Nanobody design against a HicB-like antitoxin

The target is the HicB-like antitoxin of toxin-antitoxin system domain-containing protein from Cytophagales, possibly just one domain of it.

Target sequence: MNNKMMYTAVFEPASHGGFDARIEEVPEVTAQGPKIAVIKKDLLAKLAAHQKIAAEKIALRISVRVEINF

Starting nanobody, numbered sequentially along its chain: DVQLVESGGGLVNPGGSLRLSCAASGRTISNDAMGWFRQAPGKEREFVVAILADDIRLDAVSLEGRFTISRDNAKNTVYLQINSLRPEDTAVYYCASRRDSGIDLFSVASGYTYWGQGTLVTVSS

The two are predicted to dock like this:
């Protein structure tokens, strides 16, 4: 049942707003945009194509870097 | 009785790595937000990382990705992996939990209901 391949999507704040994101294990797979949910879908599609595996066989763990202001 | 018990602290060399554990009892943490905080002598308690109930991880940009939280629901335990240890990482590290109710206050200590006693990490200078 739980035979999905696990990858980590890392999101960092972009200087002009929104996020820059990459797949930690496959750093050439990247995406950017204003909304995490949209970027996640984009990363999943690109990663699936890059790895030549069905998107349904991929699980993404989401890691978000945040700025702490106090 | 809800208890969070940290372990794994100790003396480590700069550049080293350490894994802290936080075992929970009296409450199942699978639906909680869990956080790690630290407090160096003479300083205020500082947010390190958190993990939300849906396993989204949050960390401070200033810590440069050196701190990684994970959760093992089967063991009712959270972990803190600390890499590339520096003398300024010397602190008492605290595990904390709260009911997951969104993103507000994830980095604020007063938003957490249950706290462990802390485990001391000393990085030699």
């Amino acid at each position: 049942m739980n035979n999905k391949m696990m990858y980590t999507a890392v999101f960092e704040p972009a200087s002009h707003g929104g996020f820059d994101a990459r797949i930690e294990e496959v750093p050439e797979v990247t995406a950017q945009g204003p909304k995490i949910a949209v970027i996640k879908k984009d990363l999943l599609a690109k990663l699936a194509a890059h790895q030549k595996i069905a998107a349904e066989k991929i699980a993404l763990r989401i890691s978000v870097r945040v700025e702490i202001n106090f | 009785d809800v208890q969070l018990v940290e372990s794994g602290g100790g003396l480590v060399n700069p550049g080293g790595s350490l894994r802290l554990s936080c075992a929970a009892s009296g409450r199942t943490i699978s639906n909680d937000a869990m956080g790690w905080f630290r407090q160096a002598p003479g300083k205020e308690r500082e947010f390190v990382v958190a993990i939300l109930a849906d396993d989204i991880r949050l960390d401070a940009v200033s810590l440069e990705g050196r701190f990684t939280i994970s959760r093992d629901n089967a063991k009712n335990t959270v972990y803190l992996q600390i890499n590339s240890l520096r003398p300024e990482d010397t602190a008492v590290y605290y595990c904390a939990s709260r009911r997951d109710s969104g993103i507000d206050l994830f980095s604020v200590a007063s938003g957490y209901t249950y706290w462990g006693q802390g485990t001391l990490v000393t990085v030699s200078s």

The structures and binding effects described here may be plausible, but all are computed rather than measured.

The first mutant changes I to F at binder position 56, in CDR2, where the isoleucine rests against target I62. With this change, the binder is predicted to hold the target about as tightly as before, so the starting design remains the incumbent. The phenylalanine also rests against I62, which suggests that either hydrophobic side chain can cover this spot.

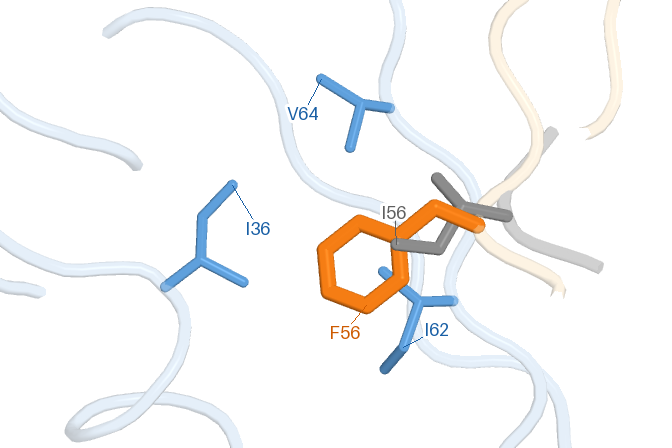
I to F at position 56 beside target I36, I62 and V64, with the old side chain gray, the new one orange and target residues blue. The close-ups each come from a single predicted structure, whose polar contacts are dashed; some don't hold up in repeat predictions, and the text doesn't count them.

The next mutant pairs R to K at position 57 with D to W at position 59, both in CDR2. Binder R57 makes backbone hydrogen bonds with target I62 and V64 and lies against target S63 and the like-charged R61. Binder D59 continues the backbone pairing with target V64 and V66 and forms a salt bridge with target R65. The pair renders the binder less potent in the prediction and is dropped. No reliable pose emerges. Lysine keeps the positive charge and tryptophan cannot form the salt bridge, but their effects cannot be separated.

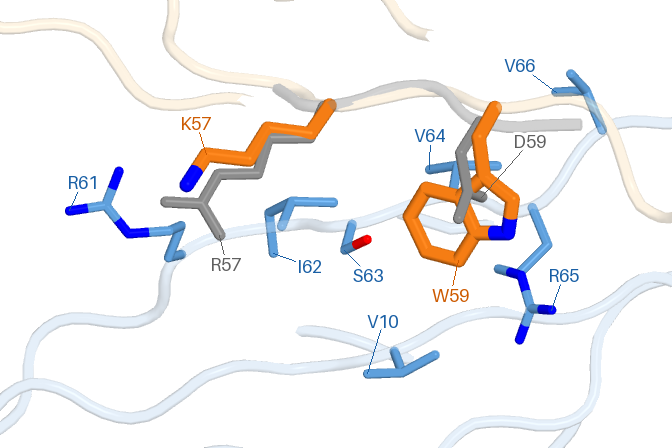
R to K at position 57 and D to W at position 59, laid onto the incumbent's pose along target R61 to V66.

L to Q at position 58 alters a CDR2 side chain that leans on target V64. Versus the incumbent, this mutant is predicted to bind worse and is set aside. Its placement is uncertain, but a polar amide is probably a poor substitute for leucine against a hydrophobic valine.

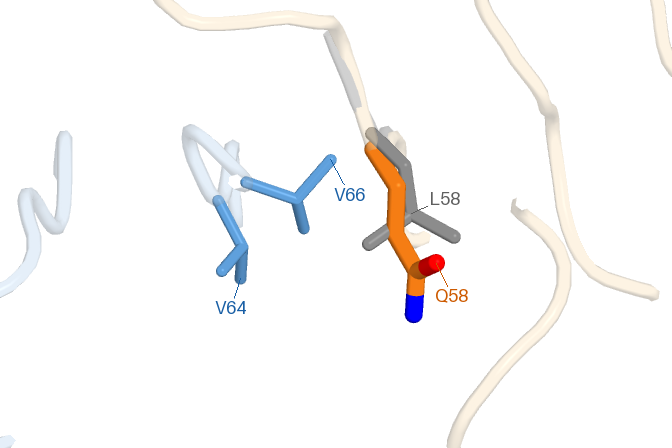
L to Q at position 58, with target V64 and V66.

D to Y at position 59 replaces the binder's salt-bridge partner for target R65. If this change goes ahead, the incumbent is expected to be the better binder, so the aspartate stays. The model cannot place the mutant with confidence. Losing the negative charge, adding a bulky ring, or both could account for the result.

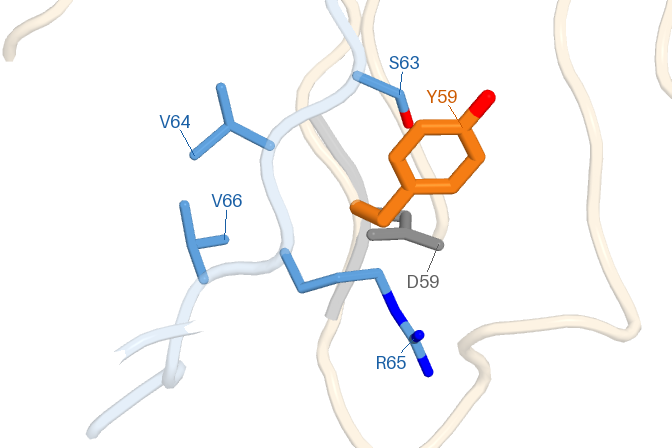
D to Y at position 59, laid onto the incumbent's pose beside target S63 to V66.

Another mutant combines I to L at position 56 with L to R at position 58, whose original side chains touch target I62 and V64, respectively. This binder is predicted to hold the target more loosely and is not kept. There is no dependable pose to inspect. Putting a charge against the valine is the likelier problem, given the result with glutamine, though L56 may contribute.

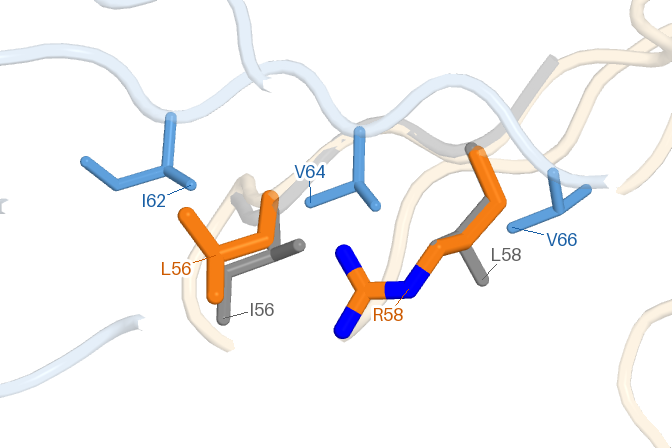
I to L at position 56 and L to R at position 58, laid onto the incumbent's pose near target I62, V64 and V66.

R to Q at position 57 comes with S to G at position 101. Binder R57 sits close to the positive charge of target R61, while S101, in CDR3, has no persistent target contact. Together they render the binder more potent in the prediction, and this mutant becomes the incumbent. Q57 keeps the backbone bonds to target I62 and V64 and adds a hydrogen bond to target S63, as does binder D59. G101 makes no lasting contact either. Relief of charge repulsion is a reasonable explanation, although neither change is tested alone.

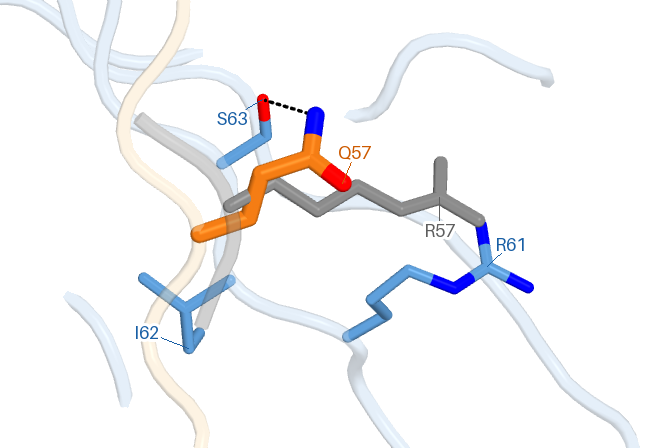
R to Q at position 57, with target R61, I62 and S63.

The following mutant carries I to F at position 56, L to I at position 58 and F to K at position 106. Binder I56 and L58 touch target I62 and V64, respectively. F106, in CDR3, lies against target V66 in the starting design but has no stable contact in the incumbent. Versus that incumbent, the mutant is predicted to bind better, and all three changes are carried forward. F56 now reaches target I36, in a helix, as well as I62. I58 stays on V64, K106 makes no steady contact, and binder A60 and V108 settle against target I68. Broader hydrophobic packing may explain the gain, but no single change can claim it, particularly as F56 alone is neutral in the starting design.

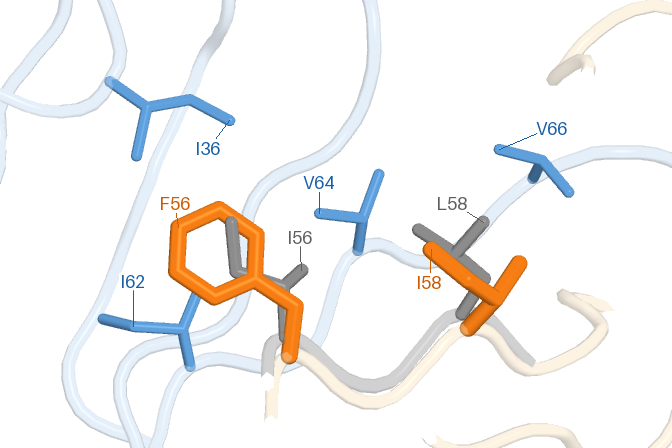
I to F at position 56 and L to I at position 58, with target I36, I62, V64 and V66.

F to T at position 56 exchanges the ring that spans target I36 and I62. If this change goes ahead, the incumbent is expected to remain the stronger binder, so F56 is retained. Threonine still touches I62 but no longer reaches I36. Being smaller and partly polar, it probably covers this hydrophobic patch less well.

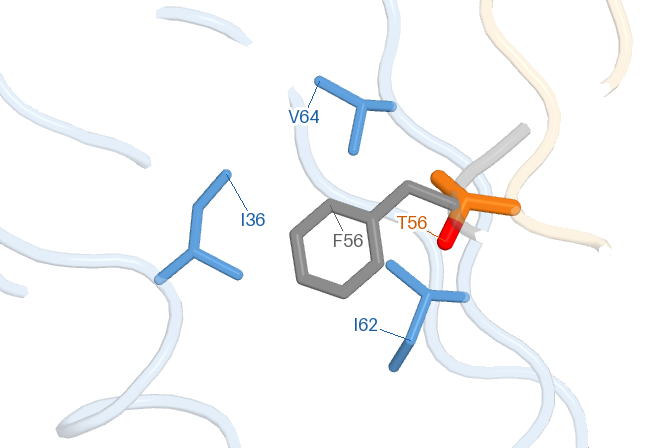
F to T at position 56, with target I36, I62 and V64.

Next come I to L at position 58, D to A at position 59 and A to L at position 109. Binder I58 contacts target V64, D59 bonds with the target strand from S63 to V66, salt bridge included, and A109 in CDR3 only grazes target F70. The resulting binder is predicted to hold the target far more loosely and is discarded. It has no trustworthy pose. Since earlier incumbents accommodate L58, suspicion falls on the lost aspartate or the added bulk at 109.

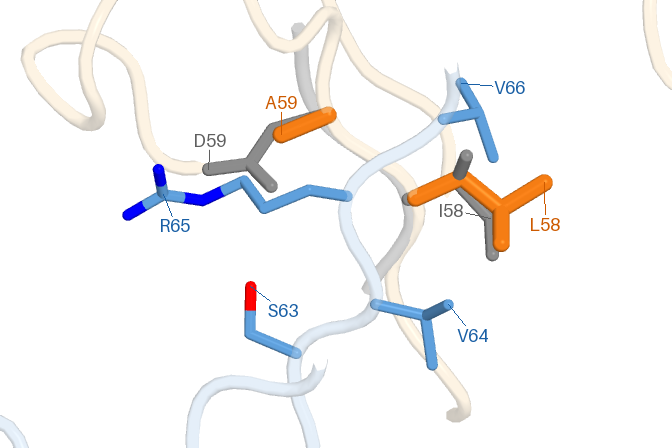
I to L at position 58 and D to A at position 59, with target S63 to V66.

F to L at position 56 is combined with D to W at position 59 and V to Y at position 108. Binder F56 covers target I36 and I62, D59 pairs with target R65, and V108 in CDR3 touches target I68. These changes render the binder far less potent in the prediction, and none is kept. The model finds no convincing arrangement. Removal of the salt bridge is again a plausible cause, but the other two changes also disturb contact positions.

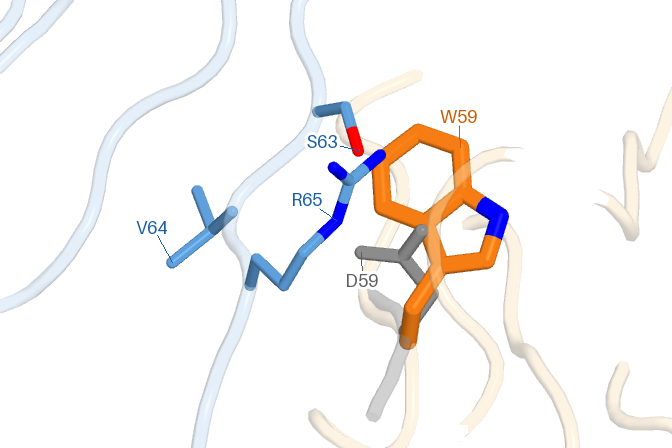
D to W at position 59, laid onto the incumbent's pose beside target S63, V64 and R65.

N to S at position 31 changes a CDR1 residue with no regular target contact. Versus the incumbent, it is predicted to bind about equally well, and N31 stays. Serine makes no such contact either, consistent with a mild polar exchange outside the interface.

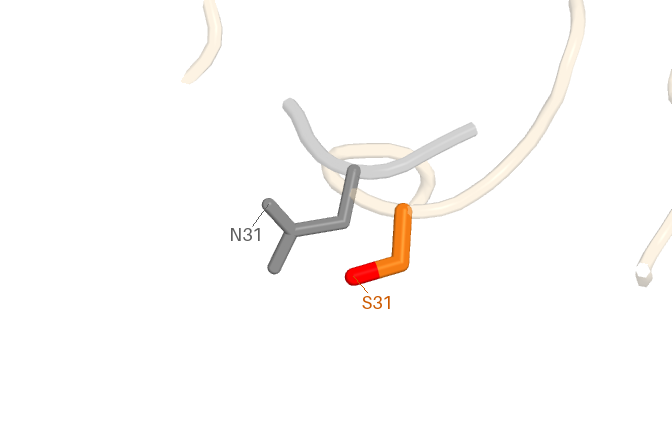
N to S at position 31, with no target residue close enough to draw.

A to L at position 33 also changes a CDR1 residue with no regular target contact. If it goes ahead, the incumbent is expected to be outperformed, and so this mutant takes its place. L33 itself does not engage the target, but contacts shift elsewhere. Binder D55 gains a backbone hydrogen bond with target I62, F56 picks up target V64, and I58 moves from V64 to target V66. Binder D59 loses its bond to target S63, and binder A60 leaves target I68. The effect appears indirect, perhaps because the larger side chain repositions CDR2.

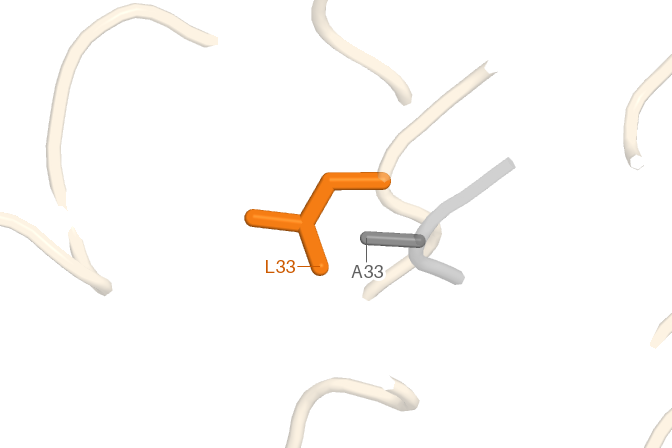
A to L at position 33, with no target residue close enough to draw.

The next mutant has Q to T at position 57, D to N at position 59 and L to M at position 105. In the incumbent, Q57 hydrogen-bonds to target R61 and lies against target S63, D59 pairs with target R65, and L105 in CDR3 nestles against target F19, V64 and V66. This binder is predicted to hold the target far more loosely and is rejected. No pose is secure. Asparagine keeps the shape of aspartate without its charge, so the salt bridge is a suspect, though the other changes may share the blame.

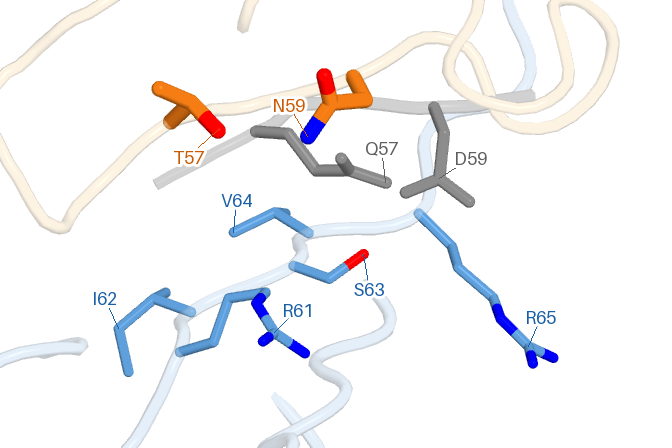
Q to T at position 57 and D to N at position 59, with target R61 to R65.

I to V at position 58 accompanies L to Q at position 105. Binder I58 touches target V66, and L105 covers the patch formed by target F19, V64 and V66. The pair renders the binder less potent in the prediction and is not adopted. V58 keeps its contact, whereas Q105 leaves the patch and merely brushes target I36. That points to lost hydrophobic packing at 105, although the smaller valine may cost something too.

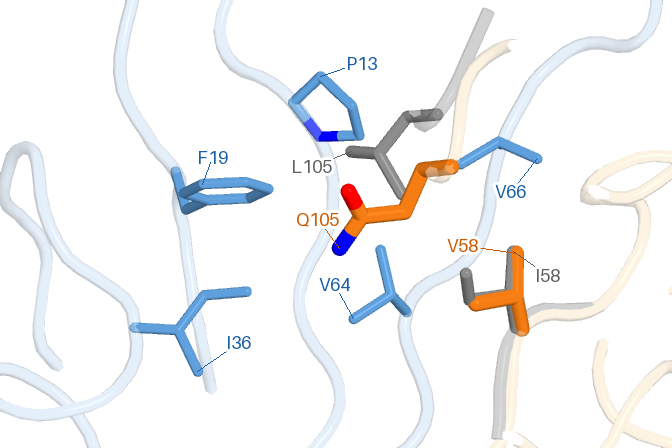
I to V at position 58 and L to Q at position 105, with target P13, F19, I36, V64 and V66.

D to E at position 59 lengthens the side chain paired with target R65 by one carbon. Versus the incumbent, it is predicted to bind worse, so D59 remains. Glutamate preserves the salt bridge and backbone bonds and adds a hydrogen bond to target S63, but binder Q57 and framework I69 lose their bonds to target R61. Charge alone seems insufficient, and the extra length may disturb the fit.

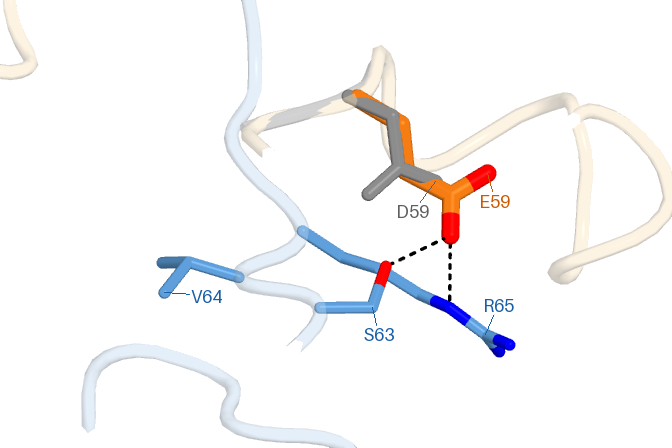
D to E at position 59, with target S63, V64 and R65.

D to E at position 55 lengthens a CDR2 residue that bonds through its backbone to target I62. If this change goes ahead, the incumbent is expected to be roughly matched, and it keeps its place. E55 retains the backbone bond and lies against target R61, while binder Q57 and I69 again lose their bonds to that arginine. The new contact may offset the loss, or those bonds may matter little, in which case they would not explain the result with E59.

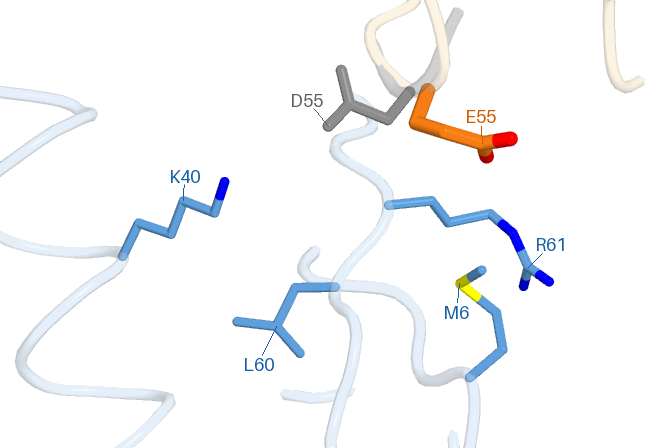
D to E at position 55, with target M6, K40, L60 and R61.

D to W at position 55 puts a large aromatic residue at the same backbone contact with target I62. This binder is predicted to hold the target more loosely and is passed over. W55 keeps the backbone bond and adds packing against I62, so the contacts do not explain the decline. An acidic residue may simply suit the neighborhood of target K40 and R61 better.

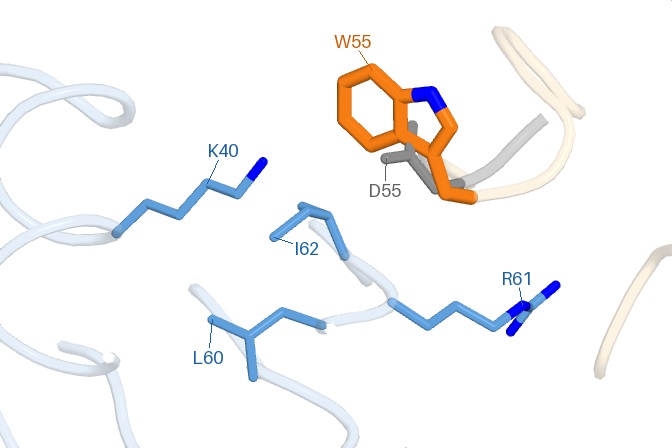
D to W at position 55, with target K40, L60, R61 and I62.

A further mutant combines D to N at position 54, D to Y at position 55 and D to H at position 59, all in CDR2. Binder D54 lightly touches target R61, D55 bonds to the backbone of target I62, and D59 pairs with target R65. The combination renders the binder far less potent in the prediction and is dropped. Its pose is unresolved. Stripping negative charge from a loop that faces target arginines is probably unfavorable, though the individual costs are unknown.

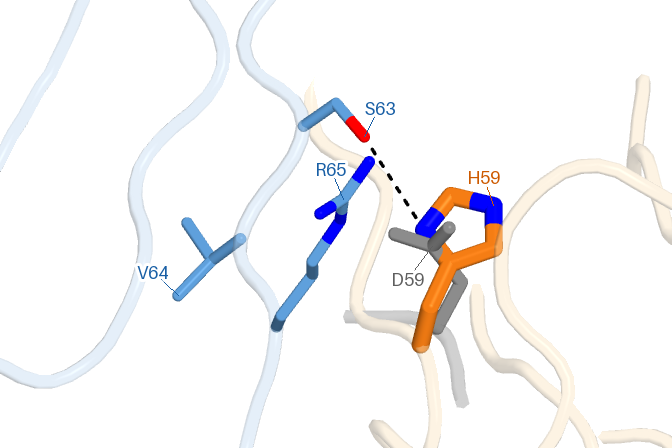
D to H at position 59, with target S63, V64 and R65.

The best design overall is the incumbent established by A to L at position 33. It also carries I to F at 56, R to Q at 57, L to I at 58, S to G at 101 and F to K at 106. It is predicted to bind far better than the start, with moderate confidence in the modelled interface.

Final sequence: DVQLVESGGGLVNPGGSLRLSCAASGRTISNDLMGWFRQAPGKEREFVVAILADDFQIDAVSLEGRFTISRDNAKNTVYLQINSLRPEDTAVYYCASRRDGGIDLKSVASGYTYWGQGTLVTVSS

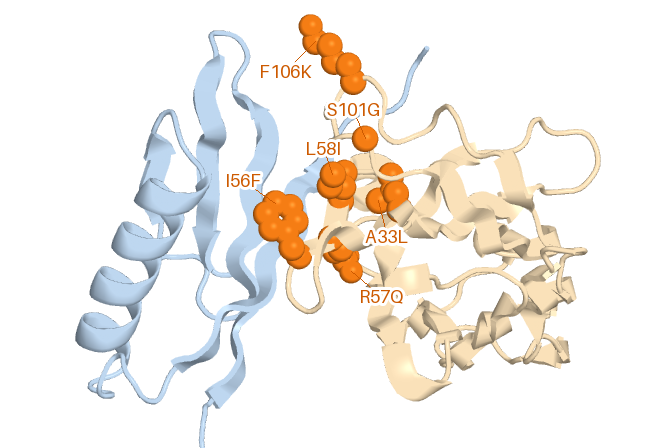
The whole final complex, with the target pale blue, the binder pale orange and side chains that differ from the start as orange spheres.

The predictions favor a binder that runs alongside the target strand from R61 to V66, with binder positions 55, 57, 59 and 61 making backbone hydrogen bonds to target I62, V64 and V66. Among the side chains, aspartate at 59, opposite target R65, has the strongest support: every mutant replacing it is predicted to bind worse, even with glutamate. At 57, neutral, polar glutamine appears to suit target R61 and S63 better than a positive charge. At 55, either acidic residue serves.

The favored packing residues are hydrophobic: phenylalanine at 56 against target I62 and V64, isoleucine at 58 against target V66, and leucine at 105 over target F19, V64 and V66. Binder F47 and A109 complete the interface at target I68, though neither is tested alone, and leucine at 33 seems to help from outside the contact surface. The predictions argue against polar or charged side chains at 56, 58 and 105, bulky aromatics at 55, and any departure from aspartate at 59.